Designing a minibinder against 5-hydroxyisourate hydrolase

The surface that the binder covered on bacterial 5-hydroxyisourate hydrolase was a patch of strands and their adjoining loops, drawn mostly from the two ends of the target chain. It mixed leucine, valine and tyrosine side chains with histidines, arginines and small polar residues.

Target sequence: MSAITTHVLDTSRGCPASGVLVVLEVGDDGGYREVGRGTTDGDGRQKGLLPPGERPLQGRYRLTFHTGAYYAALGCESFYPTVSILFEIRDPAQHHHVPLLLSPHGYTTYRGS

Starting binder, 66 residues: QHHHHEDEEEEKKKRKEKIIKELKKFLKAELEDYEEEKGGGDSEEYEEFARELEAQAEVVFREIQQ

Here is the predicted structure of the unmutated complex.
């Protein structure tokens, strides 16, 4: 299990959002640099954004969910090309879980475990 | 026809019930992850997290009811 994880529910369809591309970036001097990516599994989880056992440094991180492509593959119109969530890691020893409750025209996120 | 309208209302109700069921399942999994990650910590801390999680999900619950 990676130090940074997510869990995506498709609230418009009432099912896990499987097959969503998730890209993790770390902030630096003027932008963001990709440090990992993967797709959500059949339970809507992505557990392998970073190598196992790797602790992320303190800093700002951005998770980008390719929700537009997800809905497009289902033949469903949606509003957001992607959903990006900026968060901060202050204690690298902690796990950071950033789930997404997703619908075609809205979303909710929070810090989980 | 009026029977098609009633069928559509029943289908909408079943779809809403499915979405609510899956949302509750999702939230339960999130709470279980929290308990497992914190190693069986303070029950007050768990209850606080559960209250905050429910508050964050309230928008979704309200949209389902519309």
């Amino acid at each position: 299990m990676s130090a940074i994880t997510t869990h995506v529910l498709d609230t418009s369809r009432g099912c896990p959002a499987s097959g969503v591309l998730v890209v993790l970036e770390v902030g630096d001097d003027g932008g963001y640099r990709e440090v990992g990516r993967g797709t959500t599994d059949g339970d809507g989880r992505q557990k392998g954004l970073l190598p196992p056992g790797e602790r992320p440094l303190q800093g700002r991180y951005r998770l980008t969910f390719h929700t537009g492509a997800y809905y497009a593959a289902l033949g469903c119109e949606s509003f957001y090309p992607t959903v990006s969530i900026l968060f901060e890691i202050r204690d690298p020893a902690q796990h950071h879980h950033v789930p997404l409750l997703l619908s075609p025209h809205g979303y909710t996120t929070y810090r989980g475990s | 026809q009026h029977h098609h309208h009633e069928d559509e209302e029943e289908e909408k109700k079943k779809r809403k019930e499915k979405i609510i069921k899956e949302l509750k399942k999702f939230l339960k999994a999130e709470l279980e992850d929290y308990e497992e990650e914190k190693g069986g910590g303070d029950s007050e801390e768990y209850e606080e997290f559960a209250r905050e999680l429910e508050a964050q999900a309230e928008v979704v619950f309200r949209e389902i009811q519309q």

All structures and judgments about binding here came from computation, and none from experiment.

The binder met this surface with two helices. The first ran from the target loop around S12, across the strand bearing H7 and L9, to the terminal S113. The second lay over target L101, T108 and Y110. Each trial made two replacements in the incumbent, the best design up to that point, and was compared with it.

Trial 1. L23N in the first helix and F49D in the second were predicted to be very damaging. Binder L23 had rested against target L9, and binder F49 against target G112, but the variant could not be placed reliably on the target. Polar groups are costly to bury without partners, which may explain the loss, although neither replacement was tested alone. The starting design remained the incumbent.

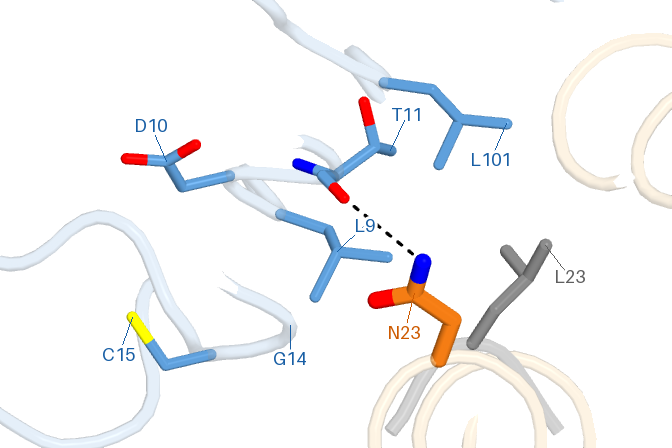
Binder L23N with target L9, T11, G14 and L101, showing the old side chain in gray, the new one in orange and target residues in blue. Only one of the repeated predictions is pictured each time, with dashes for its possible hydrogen bonds; only those that persist from model to model count as bonds in the text.

Trial 2. With E22A and F61K, the design was predicted to bind better, and it became the incumbent. In the first helix, alanine kept the contact that glutamate had made with target G14, perhaps fitting that close approach without carrying a charge into it. Position 61, in the second helix, had no lasting target contact before or after, and binder V60 lost its contact with target L101. These contacts did not clearly account for the gain.

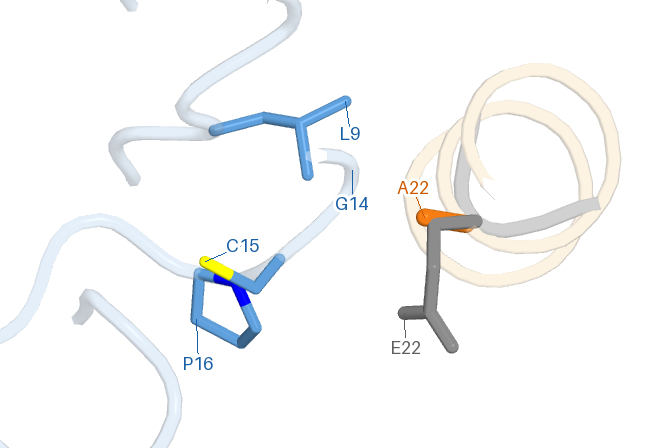
Binder E22A beside target L9, G14, C15 and P16.

Trial 3. F26W and Q56M were expected to hurt and were not kept. Binder F26, in the first helix, had nestled among target H7, V8, L9 and L101. Tryptophan gave up V8, reached target P99 and Y110, and hydrogen-bonded to H7. In the second helix, methionine retained the glutamine's contact with target Y110 and added T108. The extra contacts brought no predicted benefit, possibly because the larger ring fitted less comfortably.

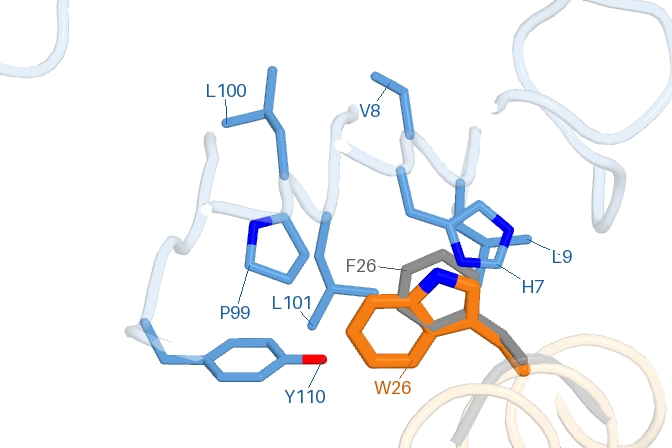
Binder F26W among target H7, V8, L9, P99, L101 and Y110.

Trial 4. The variant carrying A22Q and Q56F was predicted to bind far worse, so the incumbent stood. Both positions kept their partners, target G14 and Y110 respectively, but binder R15 lost its hydrogen bond to the backbone of target S12. Added bulk at either site may have shifted the binder away from that loop.

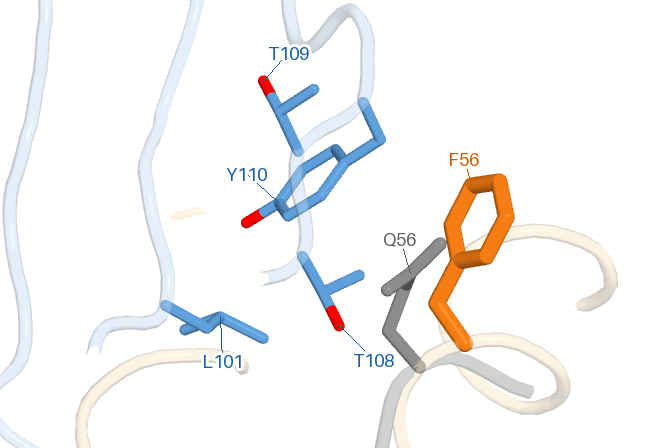
Binder Q56F near target L101, T108, T109 and Y110.

Trial 5. E6L and E63R were predicted to be advantageous, and both were carried forward. Position 6, in a binder loop, made no stable target contact as either residue. In the second helix, E63 had also lacked a partner, whereas arginine grazed target S103, G106, Y107 and T108. Its longer reach was a plausible source of the gain, but the contacts were light and the replacements were not separated.

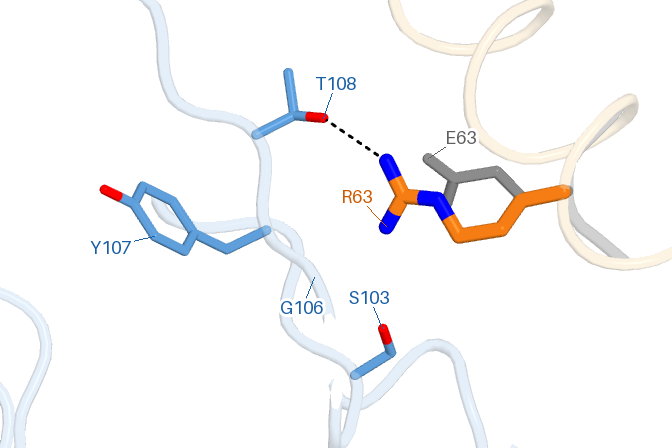
Binder E63R with target S103, G106, Y107 and T108.

Trial 6. Together, D42G and V59I were expected to help, and they joined the incumbent. Binder loop position 42 had no persistent contact with the target in either form. On the second helix, V59 had only brushed target T108, while isoleucine, one carbon larger, settled against it. Filling that small gap may have helped, though an effect of glycine on the loop could not be excluded.

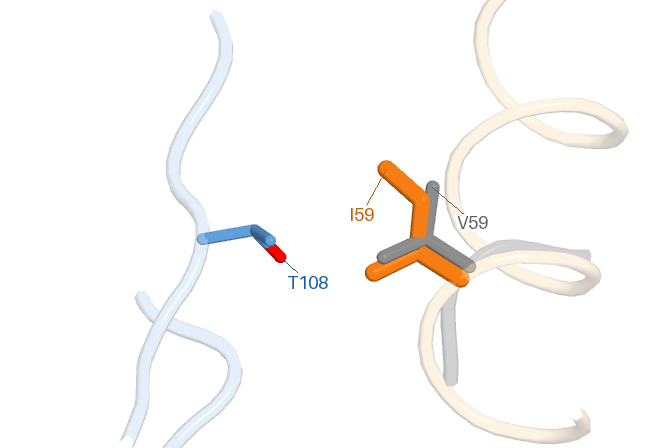
Binder V59I next to target T108.

Trial 7. K18E and F26Y, both in the first helix, were predicted to be damaging and were dropped. Glutamate lost the lysine's faint contact with target R13 and G14. Tyrosine kept the phenylalanine's neighbors and added a hydrogen bond to the backbone of target H7, while binder Q56 lost one to target T108. The new bond may not have repaid the cost of burying a hydroxyl, or the charge reversal may have been responsible.

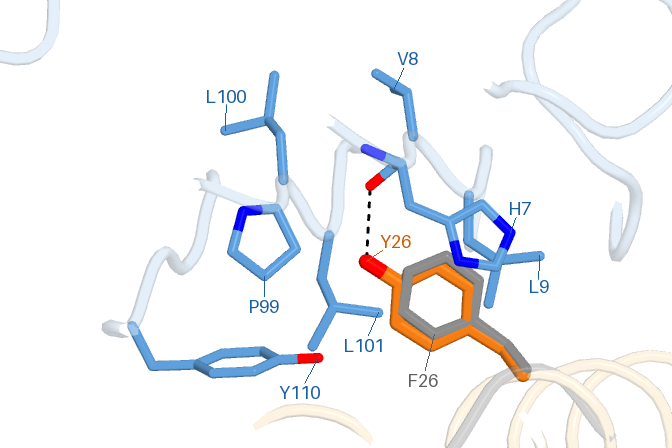
Binder F26Y among target H7, V8, L9 and L101.

Trial 8. A29I and E37F, also in the first helix, were expected to hurt greatly, and neither was retained. Position 29 still only skimmed target H7 and R45. Phenylalanine kept the glutamate's contacts with target H95 and S113 and reached M1, but binder E30 no longer packed against target Y110. A hydrophobic ring may have been a poor match for the polar histidine and terminal serine.

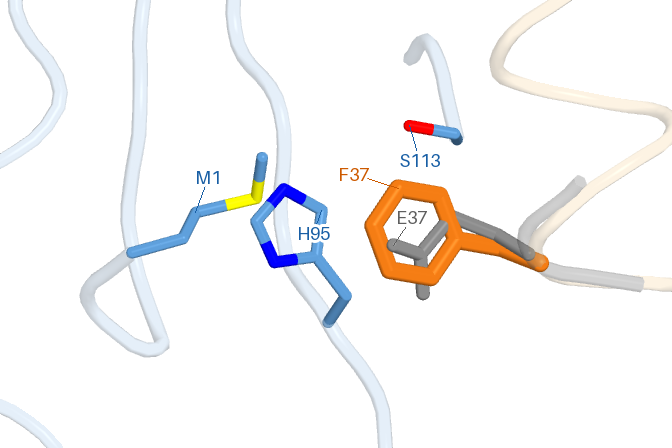
Binder E37F beside target M1, H95 and S113.

Trial 9. A29S and Y34F were predicted to be tolerated, with little change either way, and the incumbent stayed. Serine turned a glancing contact with target R45 into a hydrogen bond. Further along the first helix, phenylalanine lay against target S113 as tyrosine had, suggesting that the hydroxyl was dispensable. Binder K38 also ceased to sit near the like charge of target R111, yet these apparently favorable changes gave no net gain.

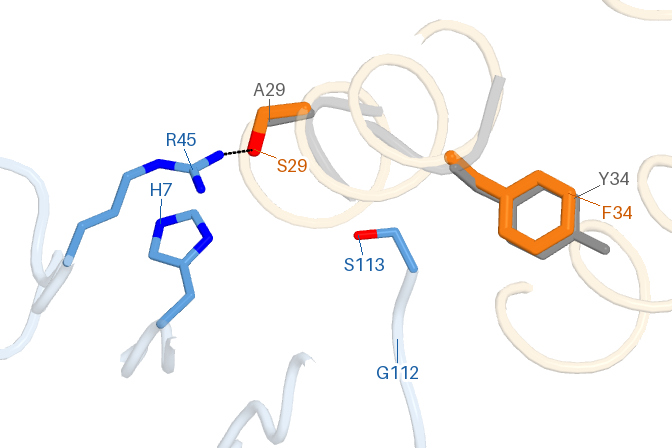
Binder A29S and Y34F with target H7, R45, G112 and S113.

Trial 10. With L23M and D33S in the first helix, the design was predicted to bind far worse and was set aside. Binder L23 had contacted target L9, and binder D33 had formed a salt bridge with target R45. The variant had no dependable bound arrangement. Since methionine stayed hydrophobic whereas serine removed a charge, the missing bridge was a plausible cause, though leucine's shape could also have mattered.

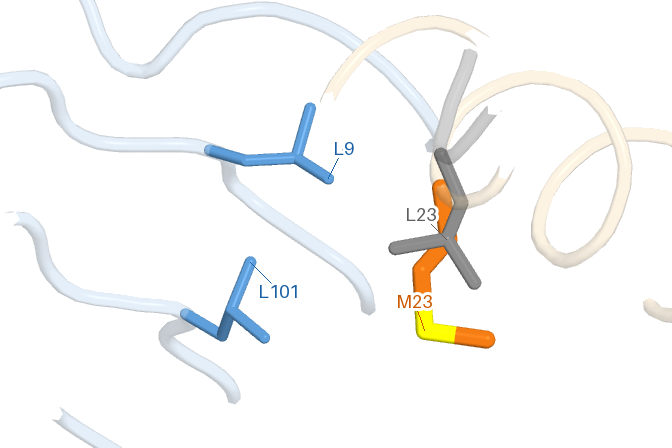
Binder L23M near target L9 and L101.

Trial 11. D33A and I59L were predicted to be strongly damaging, leaving the incumbent in place. Alanine lost the salt bridge to target R45 and merely grazed S113. Leucine, the same size as isoleucine but differently branched, lost the contact with target T108. Binder E37 also slipped off target H95. New packing by binder F26 and Q56 apparently could not compensate.

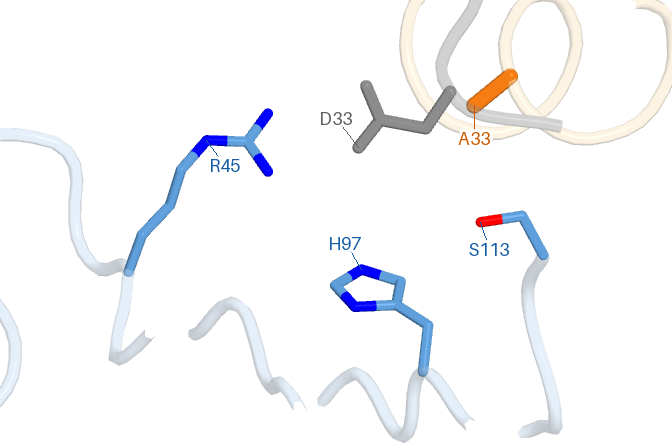
Binder D33A with target R45, H97 and S113.

Trial 12. The replacements F26I and F49T were expected to hurt severely and were discarded. Binder F26 had covered the target strands around L9 and L101, and binder F49 had lain against target Y110 and G112. Without these rings, no convincing complex emerged. The shorter, branched side chains probably could not supply the same broad packing surfaces.

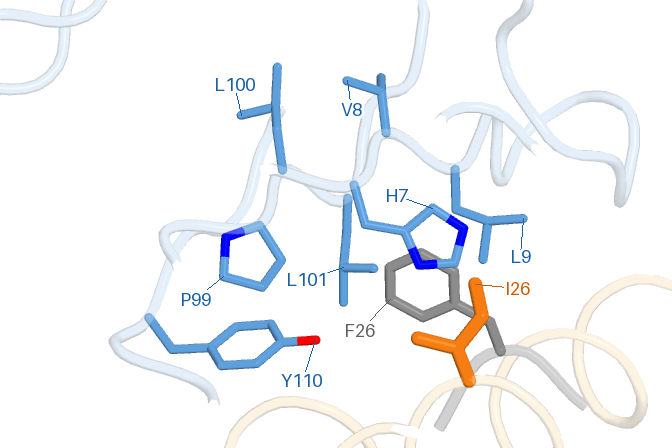
Binder F26I among target H7, V8, L9 and L101.

Trial 13. A design with I19A and D33E was predicted to bind about as well as the incumbent, which it did not displace. In the first helix, alanine only brushed target T11 and G14, where isoleucine had packed. Glutamate preserved the salt bridge to target R45. Set beside the serine and alanine variants, this suggested that charge mattered more than length at binder position 33. The hydrogen bond from binder Q56 to target T108 disappeared without evident net cost.

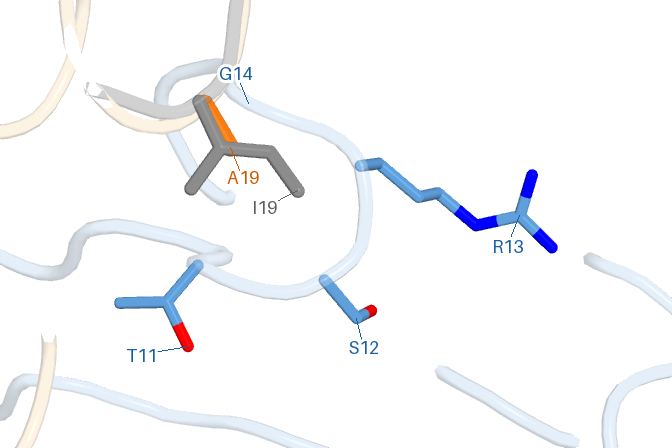
Binder I19A beside target T11, S12, R13 and G14.

Trial 14. F26Q and E30I were predicted to be highly damaging and went no further. Binder E30, a helical turn from F26, had hydrogen-bonded to target H7, H97 and Y110 and rested against P99 and Y110. The variant's position on the target was uncertain. Isoleucine could not make those bonds, and glutamine put a polar amide among largely hydrophobic neighbors, so either change might have caused the loss.

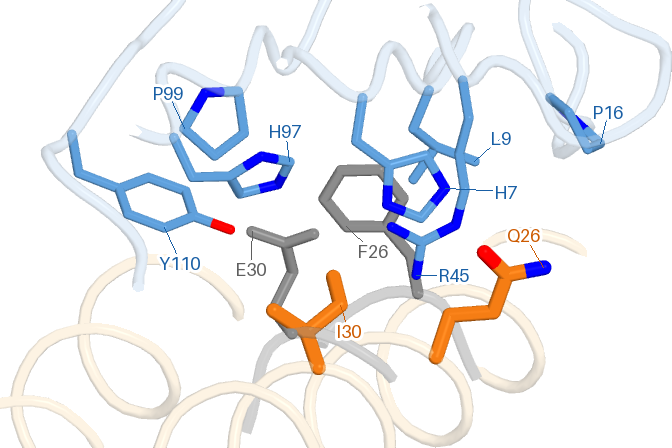
Binder F26Q and E30I, overlaid on the earlier design's pose, with target H7, L9, H97, P99 and Y110.

Trial 15. Combining I19Y with E30V gave a design predicted to bind far worse, and the incumbent held. Binder I19 had lain against target T11 and G14, and binder E30 had supplied the hydrogen bonds just described. Again no trustworthy placement was found. Valine's inability to replace the carboxylate offered one explanation, and tyrosine's bulk another.

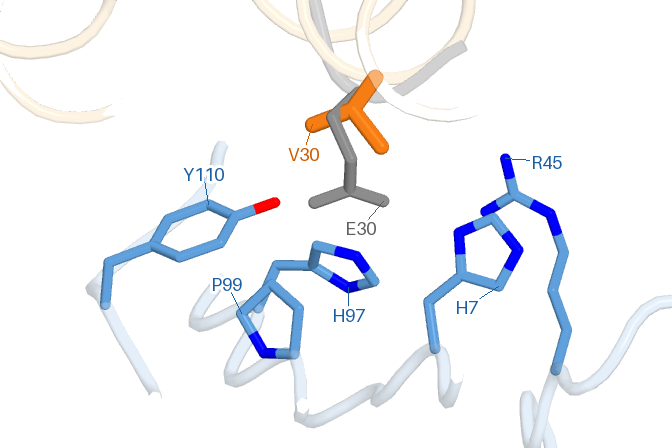
Binder E30V, superimposed on the earlier design's pose, with target H7, R45, H97, P99 and Y110.

Trial 16. I19Y, now paired with E37V, was expected to hurt greatly, and the pair was rejected. Tyrosine left target T11, lay along S12, R13 and G14, and hydrogen-bonded to the S12 backbone. Valine kept the contacts with target H95 and S113, while binder Q56 traded its hydrogen bond to target T108 for packing. The contacts did not explain so large a loss.

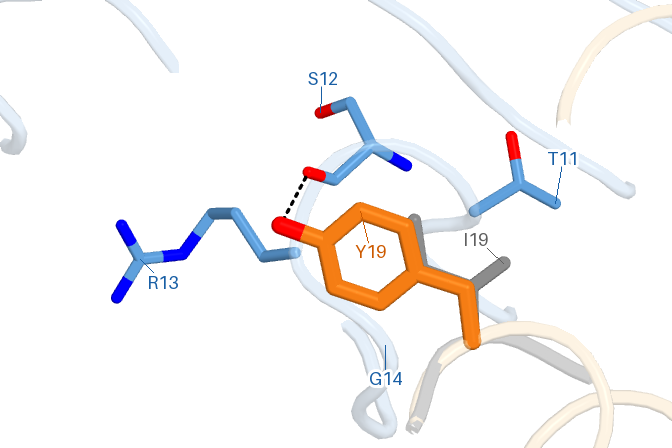
Binder I19Y alongside target T11, S12, R13 and G14.

Trial 17. E37T and L53W were predicted to be very damaging and were not adopted. Threonine still met target H95 and S113. In the second helix, tryptophan kept the leucine's contact with target Y110 and added L101. However, binder E30 lost both its hydrogen bond and its packing with Y110, and binder Q56 lost its bond to target T108. The large ring may have disturbed its neighbors' interactions.

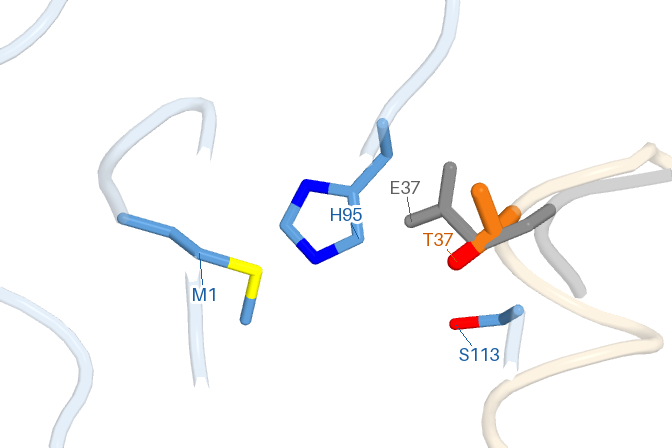
Binder E37T near target M1, H95 and S113.

Trial 18. The variant with Y34S and L53F was predicted to bind far worse, so the incumbent was unchanged. Serine scarcely reached target S113, where tyrosine had packed, and binder E37 lost target H95. Phenylalanine stayed against target Y110, but binder E30 again lost its hydrogen bond and packing there. Seeing this with both aromatic replacements suggested crowding at position 53, although neither was tried alone.

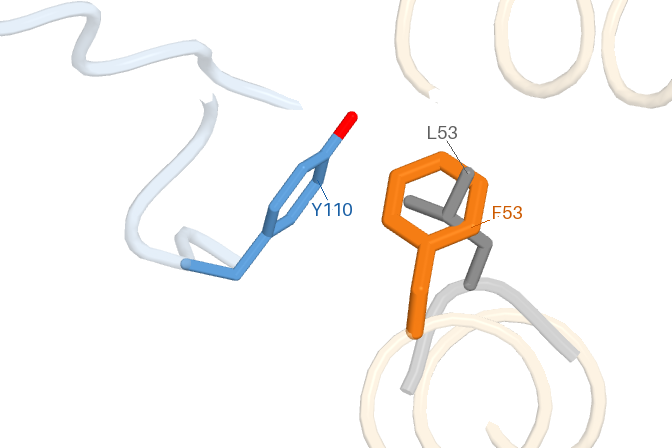
Binder L53F next to target Y110.

The best design overall was the incumbent from trial 6, which carried E6L, E22A, D42G, V59I, F61K and E63R. It was predicted to bind far better than the starting design, and its interface was modelled with confidence.

Final binder: QHHHHLDEEEEKKKRKEKIIKALKKFLKAELEDYEEEKGGGGSEEYEEFARELEAQAEIVKRRIQQ

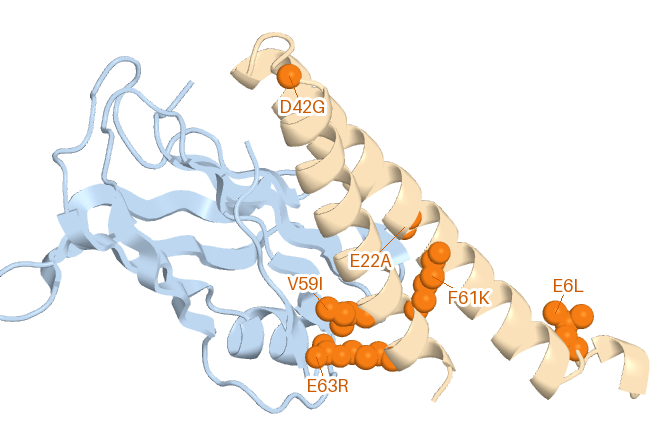
The whole final complex, with the target in pale blue, the binder in pale orange and side chains that differ from the start as orange spheres.

Because replacements came in pairs, the preferences of single positions remained inferences. On the binder's first helix, the predictions favored phenylalanine at 26 and leucine at 23 over the hydrophobic patch around target L9. Beside them, they favored glutamate at 30 to bond with target H7, H97 and Y110, either acidic residue at 33 to pair with target R45, and glutamate at 37 near target H95. A small alanine suited binder position 22, and either tyrosine or phenylalanine served at 34.

On the second helix, the predictions favored phenylalanine at 49, leucine at 53 and glutamine at 56 around target Y110, with isoleucine at 59 against target T108 and arginine at 63 reaching target G106. They argued against removing the binder's acids at 30, 33 or 37, putting polar residues at 23, 26 or 49, enlarging the ring at 26, or introducing aromatic bulk at 19, 53 or 56. The designs expected to bind better left the central packing and polar network intact and changed only the periphery.